Changing a Nanobody's Interface with Dihydroneopterin Aldolase

The target was dihydroneopterin aldolase from Alphaproteobacteria.

Target sequence: MTTRDRIFVRDFVLPAEIGIYGHEFGRTQKVRFNVTVELAGSTRGARDLTTVMSYDIVTDAIRAILARGHIQFVEMLAEEIADAVLADERAACVHVRVEKLEIIDGGVGVEIVRERRAPGG

Starting nanobody, numbered sequentially along the chain: QVQLQESGGGLVQAGGSLRLSCAASGSIGSIIFMGWYRQAPGKQREFVAISLKKSTAYAGSVKGRFTISRDNAKNTVYLQMNSLEPEDTAVYYCNVMDLDGRYWGQGTQVTVSA

Co-folded model of the target and the binder:
Amino acid sequence: MTTRDRIFVRDFVLPAEIGIYGHEFGRTQKVRFNVTVELAGSTRGARDLTTVMSYDIVTDAIRAILARGHIQFVEMLAEEIADAVLADERAACVHVRVEKLEIIDGGVGVEIVRERRAPGG
Amino acid sequence: QVQLQESGGGLVQAGGSLRLSCAASGSIGSIIFMGWYRQAPGKQREFVAISLKKSTAYAGSVKGRFTISRDNAKNTVYLQMNSLEPEDTAVYYCNVMDLDGRYWGQGTQVTVSA
């Protein structure tokens, strides 16, 4: 069996300073985040706080990235989220979807998948 | 509306300590983060420290010397600044983000003399 346990953050909406057009600076717009993390290990045996800690790591990573300043591209935001999540060794793979919600009546954005690369192969 | 009141700045000799406070008032809803930024003369505003829901983060230049903490009952964030150096001289700004936007305080001057 090679399936991995997953944690996720679904439809997490925050105000973000994002975009390259002049009218997007100095203000926020709603951005929707969907992040699924495939865990490297199993929580076999005892119950613990892994799920609570892991999902908080993801939401706090998003908050920290938004706090640093204005982000030009949704692609950059998605990559930074993936990198922040994969810095935790418990994460084997991360799926990140970032959607701007104020461009159309719906969402536009990017979706990426990034895997932890095994060193030395 | 969130209103921010900073205090605690001043003049201090190198090696000294200061504690900054920032009280948030008004329509305080779901706060996403509270933090501190600084701006030295002629430089861009830079990140110092942030209090998130479950964690904190620091700029590399202040890690180990500065400590951010939060009193949720008072909606107040603190920055304990130890081992101050002249390069820490700046106006320190409180920053809060909630679901409606991002808010800045007016700033408090910190001056560290050699």

Every structure and outcome below was computed by comparing predicted complexes, and none was measured.

1. I32Y+G101N ranked far lower than the starting design, which remained the incumbent. In CDR1, the binder's Ile32 had rested against target Leu14, Pro15 and Arg63, while Gly101 in CDR3 only grazed target Thr28. The mutant could not be placed reliably on the target. Tyrosine may have been too bulky for the space around position 32, but the two changes were not separated.

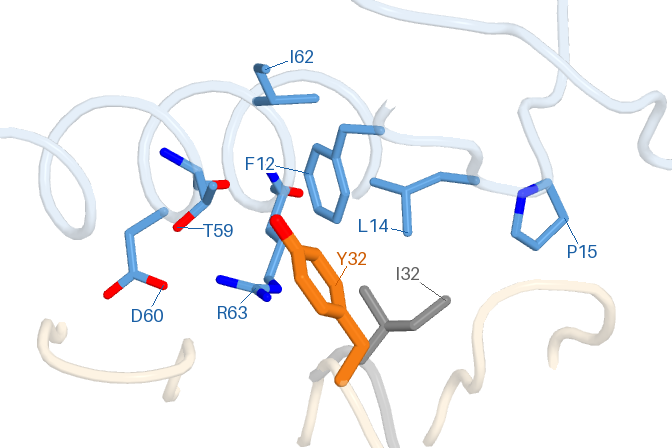
I32Y is laid onto the earlier design's pose near target Leu14, Pro15 and Arg63, with the old side chain gray, the new one orange and target residues blue. The close-ups each come from a single predicted structure, whose polar contacts are dashed; the text counts only contacts that most of the models share.

2. L99K+R102Y was predicted to be strongly deleterious. Both changes lay in CDR3, where Leu99 had brushed target Val13 and Pro15. The binder's Arg102 had formed a salt bridge with target Glu17 and lain against target Ala67, hydrogen bonding to its backbone. With no dependable model of the new complex, the loss could not be assigned to either the lysine's charge or the tyrosine's ring.

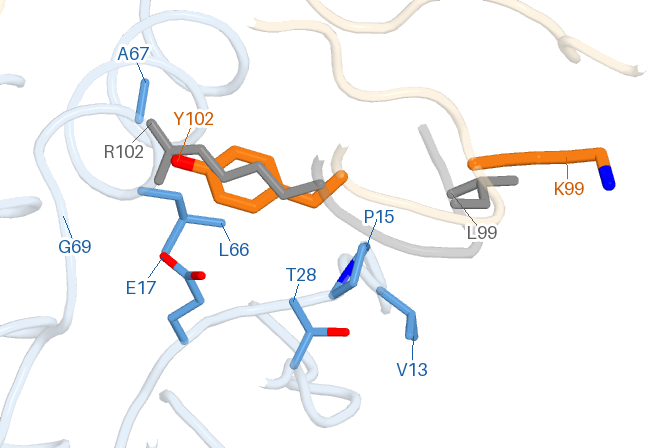
L99K+R102Y is overlaid on the earlier pose beside target Val13, Pro15, Glu17 and Ala67.

3. With K54D, predicted affinity fell sharply. Lys54 in CDR2 had packed against target Asp56 and made a backbone hydrogen bond to target Asp60. The mutant's position was uncertain, but a short, acidic side chain plausibly gave up that packing while bringing negative charge close to two carboxylates.

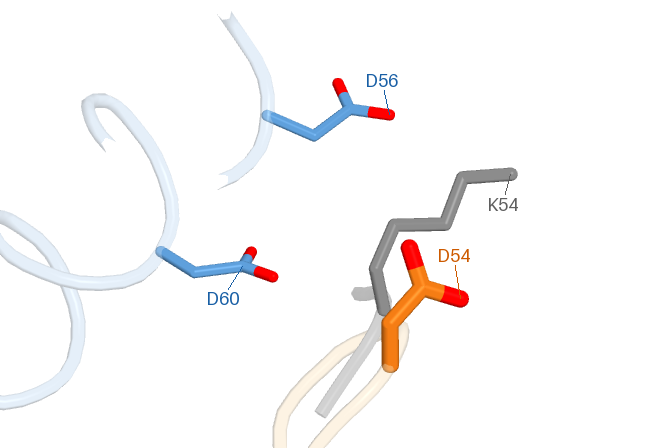
K54D is shown with target Asp56 and Asp60.

4. K53R+L99G was computed to be highly unfavorable. Lys53 in CDR2 had bonded through its backbone to target Asp60 and leaned on target Arg63, despite their like charges. Arginine retained that charge in a larger group, while glycine removed the binder's Leu99 side chain and may have loosened CDR3. Either could explain why no convincing complex emerged.

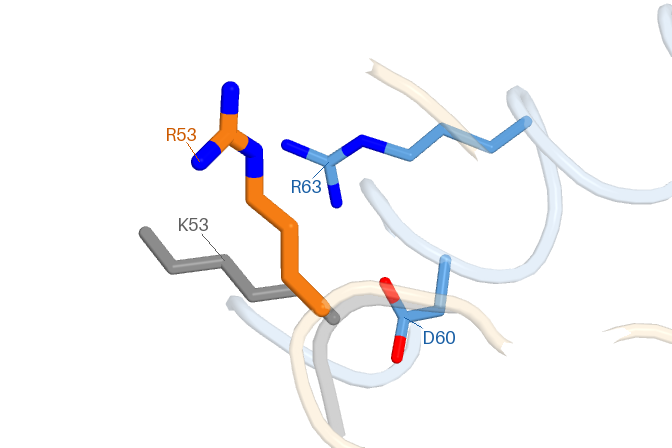
K53R appears beside target Asp60 and Arg63.

5. F33I+L52I was expected to reduce affinity greatly. Phe33 in CDR1 had covered target Ala67, and Leu52 in CDR2 had fitted against Asp60, Arg63 and Ala64 on the target's helix. Isoleucine is also hydrophobic, but it branches nearer the backbone and may have matched this surface poorly at either position. The new contacts could not be established.

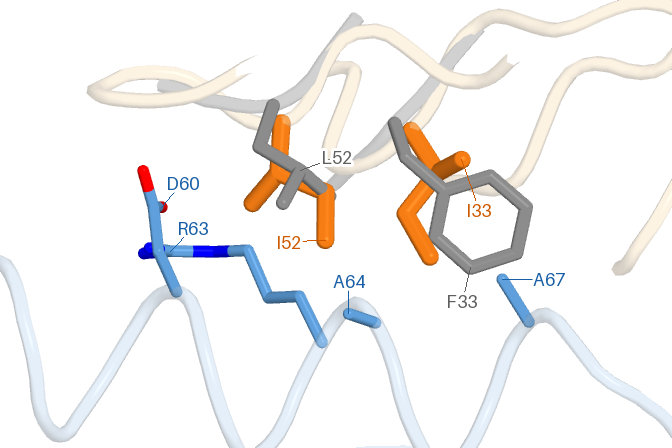
F33I+L52I is superimposed on the earlier pose with target Asp60, Arg63, Ala64 and Ala67.

6. L52K+L99R ranked far below the incumbent. Two binder leucines became positively charged, one against the target helix and one at the margin near target Val13 and Pro15. Lys52 might in principle have paired with target Asp60, but no reliable arrangement was found. The cost of burying a charge near target Arg63 was one possible cause.

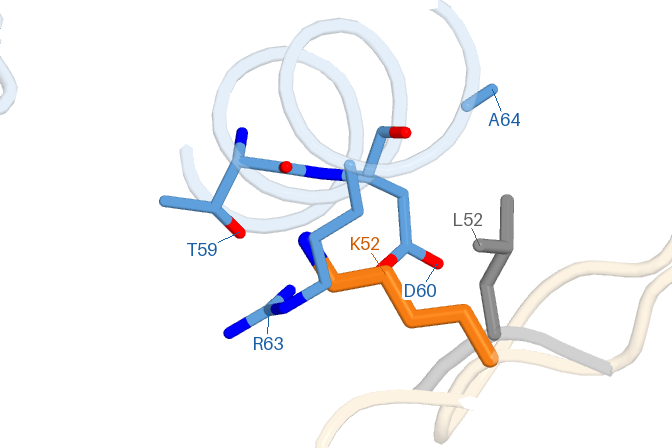
L52K is set onto the earlier pose among target Thr59, Asp60, Arg63 and Ala64.

7. L52H caused a large drop in predicted affinity. Here the binder's Leu52 was changed alone, and that sufficed to leave the binding mode unresolved. A flat, polar imidazole probably substituted badly for leucine against the methyl group of target Ala64 and the aliphatic parts of target Asp60 and Arg63.

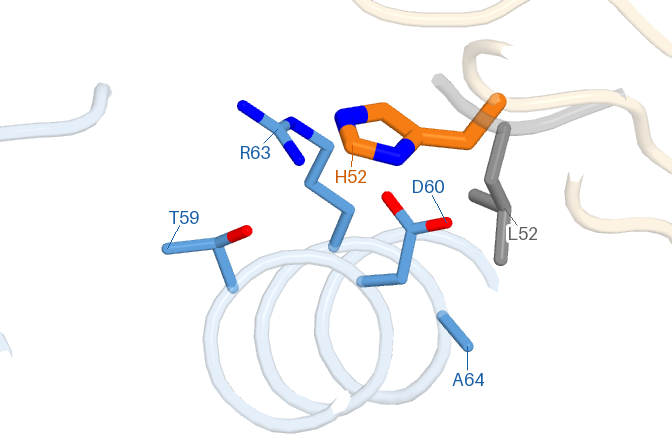
L52H is laid over the earlier pose next to target Asp60, Arg63 and Ala64.

8. For F33W+R102N, the computed effect was strongly unfavorable. Tryptophan enlarged the binder ring that had met target Ala67, and asparagine shortened the side chain that had reached both target Glu17 and Ala67. The mutant had no trustworthy pose, so crowding at position 33 could not be distinguished from lost contact at position 102.

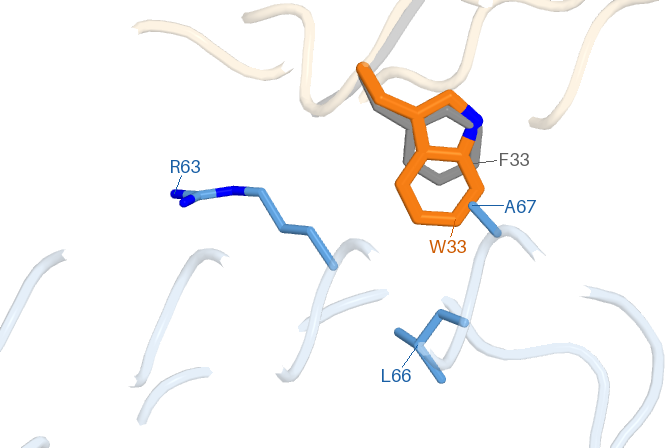
F33W is overlaid on the earlier pose with target Arg63, Leu66 and Ala67.

9. S55R was predicted to be severely deleterious. Ser55 in CDR2 had hydrogen bonded to target Asp60 through both its backbone and its hydroxyl. Although arginine offered a complementary charge, the mutant was not confidently positioned. The site probably suited a small donor close to the backbone, a geometry that a long side chain could not reproduce.

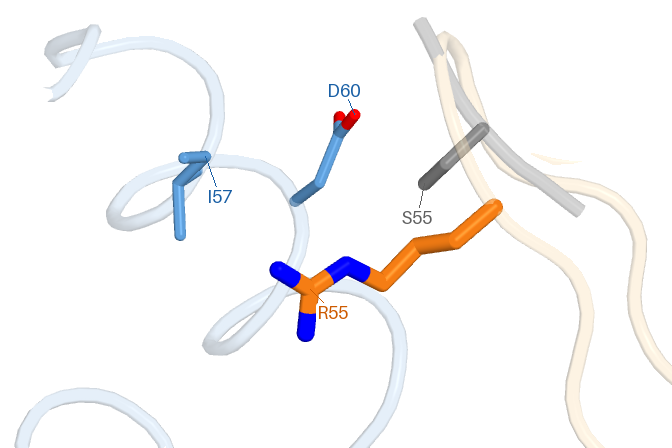
S55R is shown near target Ile57 and Asp60.

10. Predicted affinity fell steeply for F33V+R102N. The binder's Phe33, which had lain over target Ala67, was now made smaller, and again no credible complex resulted. Because this mutant shared R102N with mutant 8, the two results did not prove that position 33 required phenylalanine. A short, polar residue facing target Glu17 could have accounted for both.

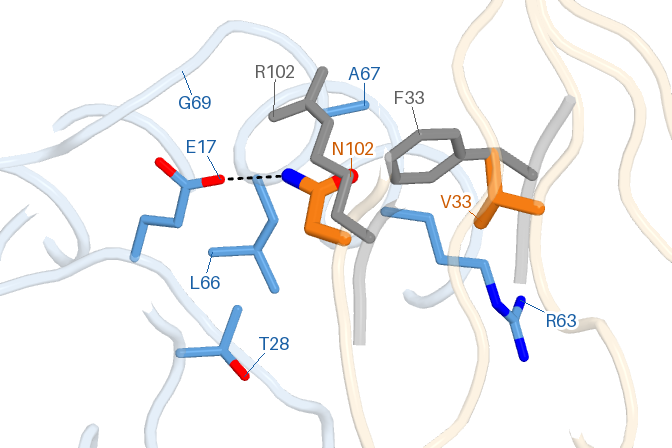
F33V+R102N appears with target Glu17, Arg63, Leu66 and Ala67.

11. K54R ranked much lower than the incumbent, still the starting design. The change preserved the binder's positive charge beside target Asp56 and Asp60, yet left no well-defined pose. Taken with K54D, it suggested that charge alone did not govern this position. The contacts did not explain why arginine fared so differently from lysine.

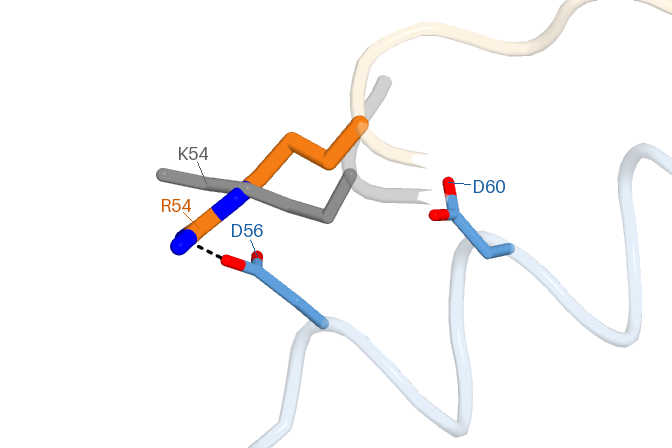
K54R is drawn beside target Asp56 and Asp60.

12. L52V+G101S was expected to reduce affinity substantially. Valine shortened the binder side chain that had reached target Asp60, Arg63 and Ala64, while serine replaced a flexible CDR3 glycine near target Thr28. The resulting contacts were uncertain. Every replacement of Leu52 had accompanied a large predicted loss, suggesting a need for its particular shape, although only histidine was tested alone.

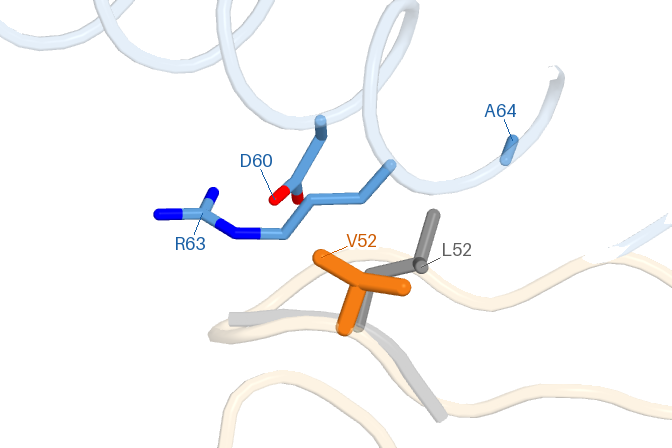
L52V is placed on the earlier pose with target Asp60, Arg63 and Ala64.

13. K54F was predicted to be beneficial and became the incumbent. The binder's Phe54 kept the packing against target Asp56 and the backbone hydrogen bond to target Asp60, and it now packed against Asp60 as well. Lysine had formed no salt bridge here, so its charge may have contributed little. A broad, neutral ring apparently covered this part of the helix better, despite the acidic surroundings.

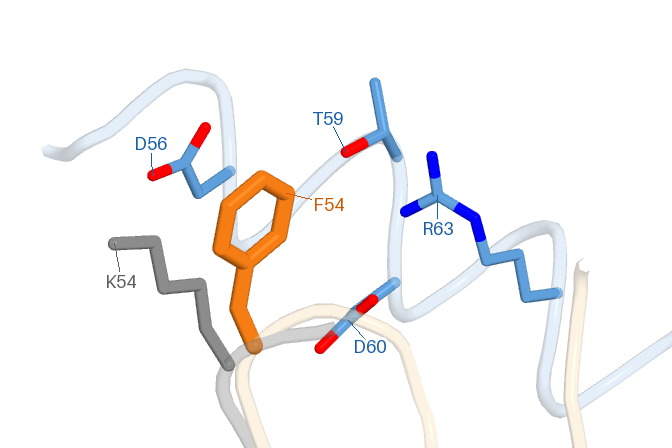
K54F is shown among target Asp56, Thr59, Asp60 and Arg63.

14. With I32V+R102L added to K54F, predicted affinity rose, and both changes were carried forward. The binder's Val32 retained target Leu14 and Arg63 but gave up Pro15. Its Leu102 packed against target Glu17, sacrificing arginine's salt bridge, its packing on target Ala67 and its hydrogen bonds to the backbone of target Leu66 and Ala67. Elsewhere, binder Phe33 gained contact with Leu66, and binder Ile50 recovered a contact with Ala67 seen in the starting design. The smaller side chains may have let the nanobody settle closer to the helix, though neither change could be credited alone.

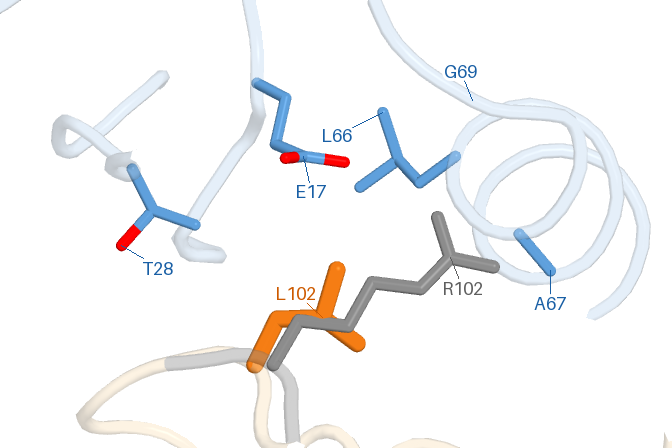
R102L appears with target Glu17, Thr28, Leu66 and Ala67.

15. F54V+M97V was computed to be very unfavorable against the new incumbent. It removed the binder's ring from target Asp56 and Asp60 and shortened Met97, the CDR3 residue that had reached target Pro15. No secure placement was obtained. Valine plausibly lacked the reach needed at one or both sites.

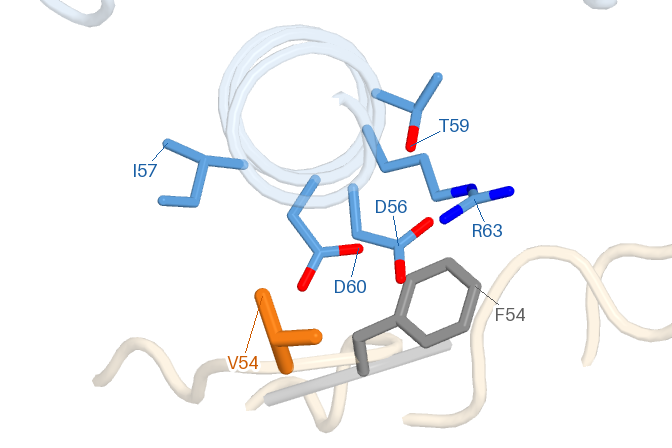
F54V is drawn near target Asp56, Ile57, Asp60 and Arg63.

16. S55V+D100N ranked far lower and was discarded. Valine lacked the hydroxyl with which binder Ser55 had bonded to target Asp60, whereas Asp100 in CDR3 had only skimmed target Pro15 and Thr28. Loss of the hydroxyl seemed the likelier cause and agreed with S55R, but the paired changes and an unreliable pose left this an inference.

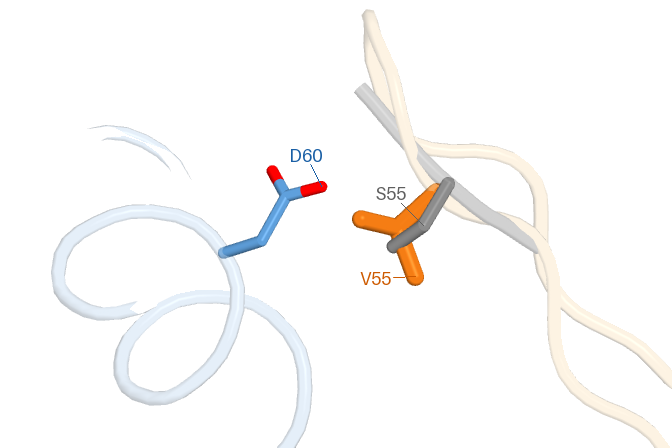
S55V is superimposed on the earlier pose beside target Asp60.

17. I50V+K53A was expected to enhance affinity, and the mutant became the incumbent. In CDR2, Val50 still touched target Ala67, and Ala53 kept both the backbone hydrogen bond to target Asp60 and the packing against target Arg63. The positive charge next to Arg63 was gone, and the binder's framework residue Phe47 gained contact with target Arg68. Relief of repulsion was a reasonable explanation, although the smaller residue at position 50 may also have helped.

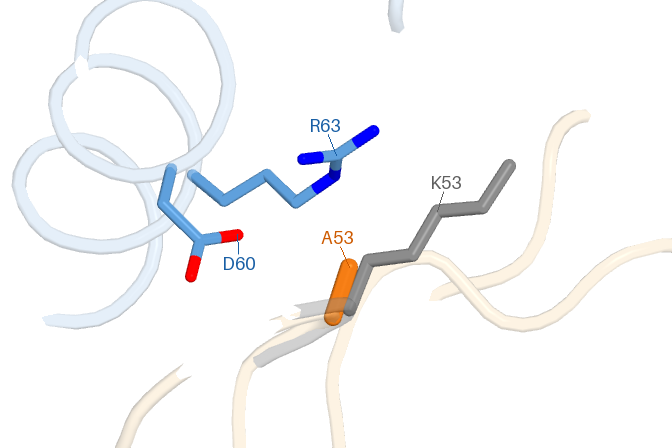
K53A is shown with target Asp60 and Arg63.

18. V50Y lowered predicted affinity greatly and was not kept. The binder's Tyr50 met target Ala64 instead of Ala67, and the nanobody shifted. Its Phe33 gained target Arg63 and Ala64 but lost Leu66, and its Asn95 formed a hydrogen bond to the backbone of target Ala67. Meanwhile, binder Val32 parted from target Leu14, and binder Phe47 from target Arg68. The large ring probably pushed the interface out of register, at a cost the new contacts did not repay.

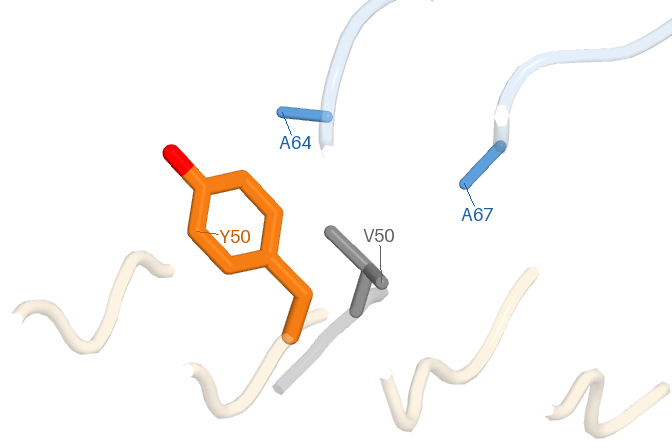
V50Y appears beside target Ala64 and Ala67.

The best design overall was mutant 17, which carried I32V+I50V+K53A+F54 in place of Lys54, together with R102L. It ranked far higher than the starting nanobody, and its interface was predicted with confidence.

Final sequence: QVQLQESGGGLVQAGGSLRLSCAASGSIGSIVFMGWYRQAPGKQREFVAVSLAFSTAYAGSVKGRFTISRDNAKNTVYLQMNSLEPEDTAVYYCNVMDLDGLYWGQGTQVTVSA

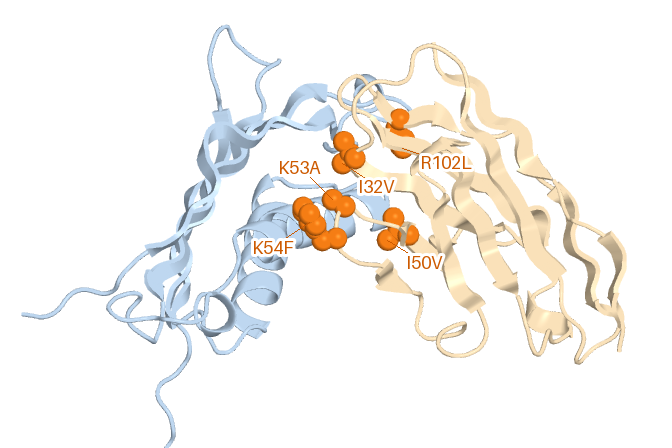
The whole final complex is shown with the target pale blue, the binder pale orange and the side chains that differ from the start as orange spheres.

The predictions favored a binder that fitted closely along the target's helical surface from Asp56 to Arg68, using mostly uncharged side chains. Target Asp60 was the polar anchor, receiving hydrogen bonds from the binder backbone at positions 53 to 55 and from the hydroxyl of Ser55. Around it, the preferred binder residues were leucine at 52, a small neutral residue at 53, phenylalanine at 54 and serine at 55. Farther along, binder Phe33 and a compact Val50 met target Ala67, framework Tyr37 bonded to that residue's backbone, and Phe47 lay against target Arg68. Aliphatic side chains at binder positions 32, 97 and 102 covered target Leu14, Pro15 and Glu17, respectively, with no need for a salt bridge to Glu17.

Single changes argued most clearly against tyrosine at binder position 50, histidine at 52, aspartate or arginine at 54, and arginine at 55. Paired changes gave less direct warnings against enlarging position 32, replacing Phe33 or shortening Met97. Although this target surface carried several charges, the predictions rewarded close fit and preserved hydrogen bonds to Asp60 over the addition of opposite charges.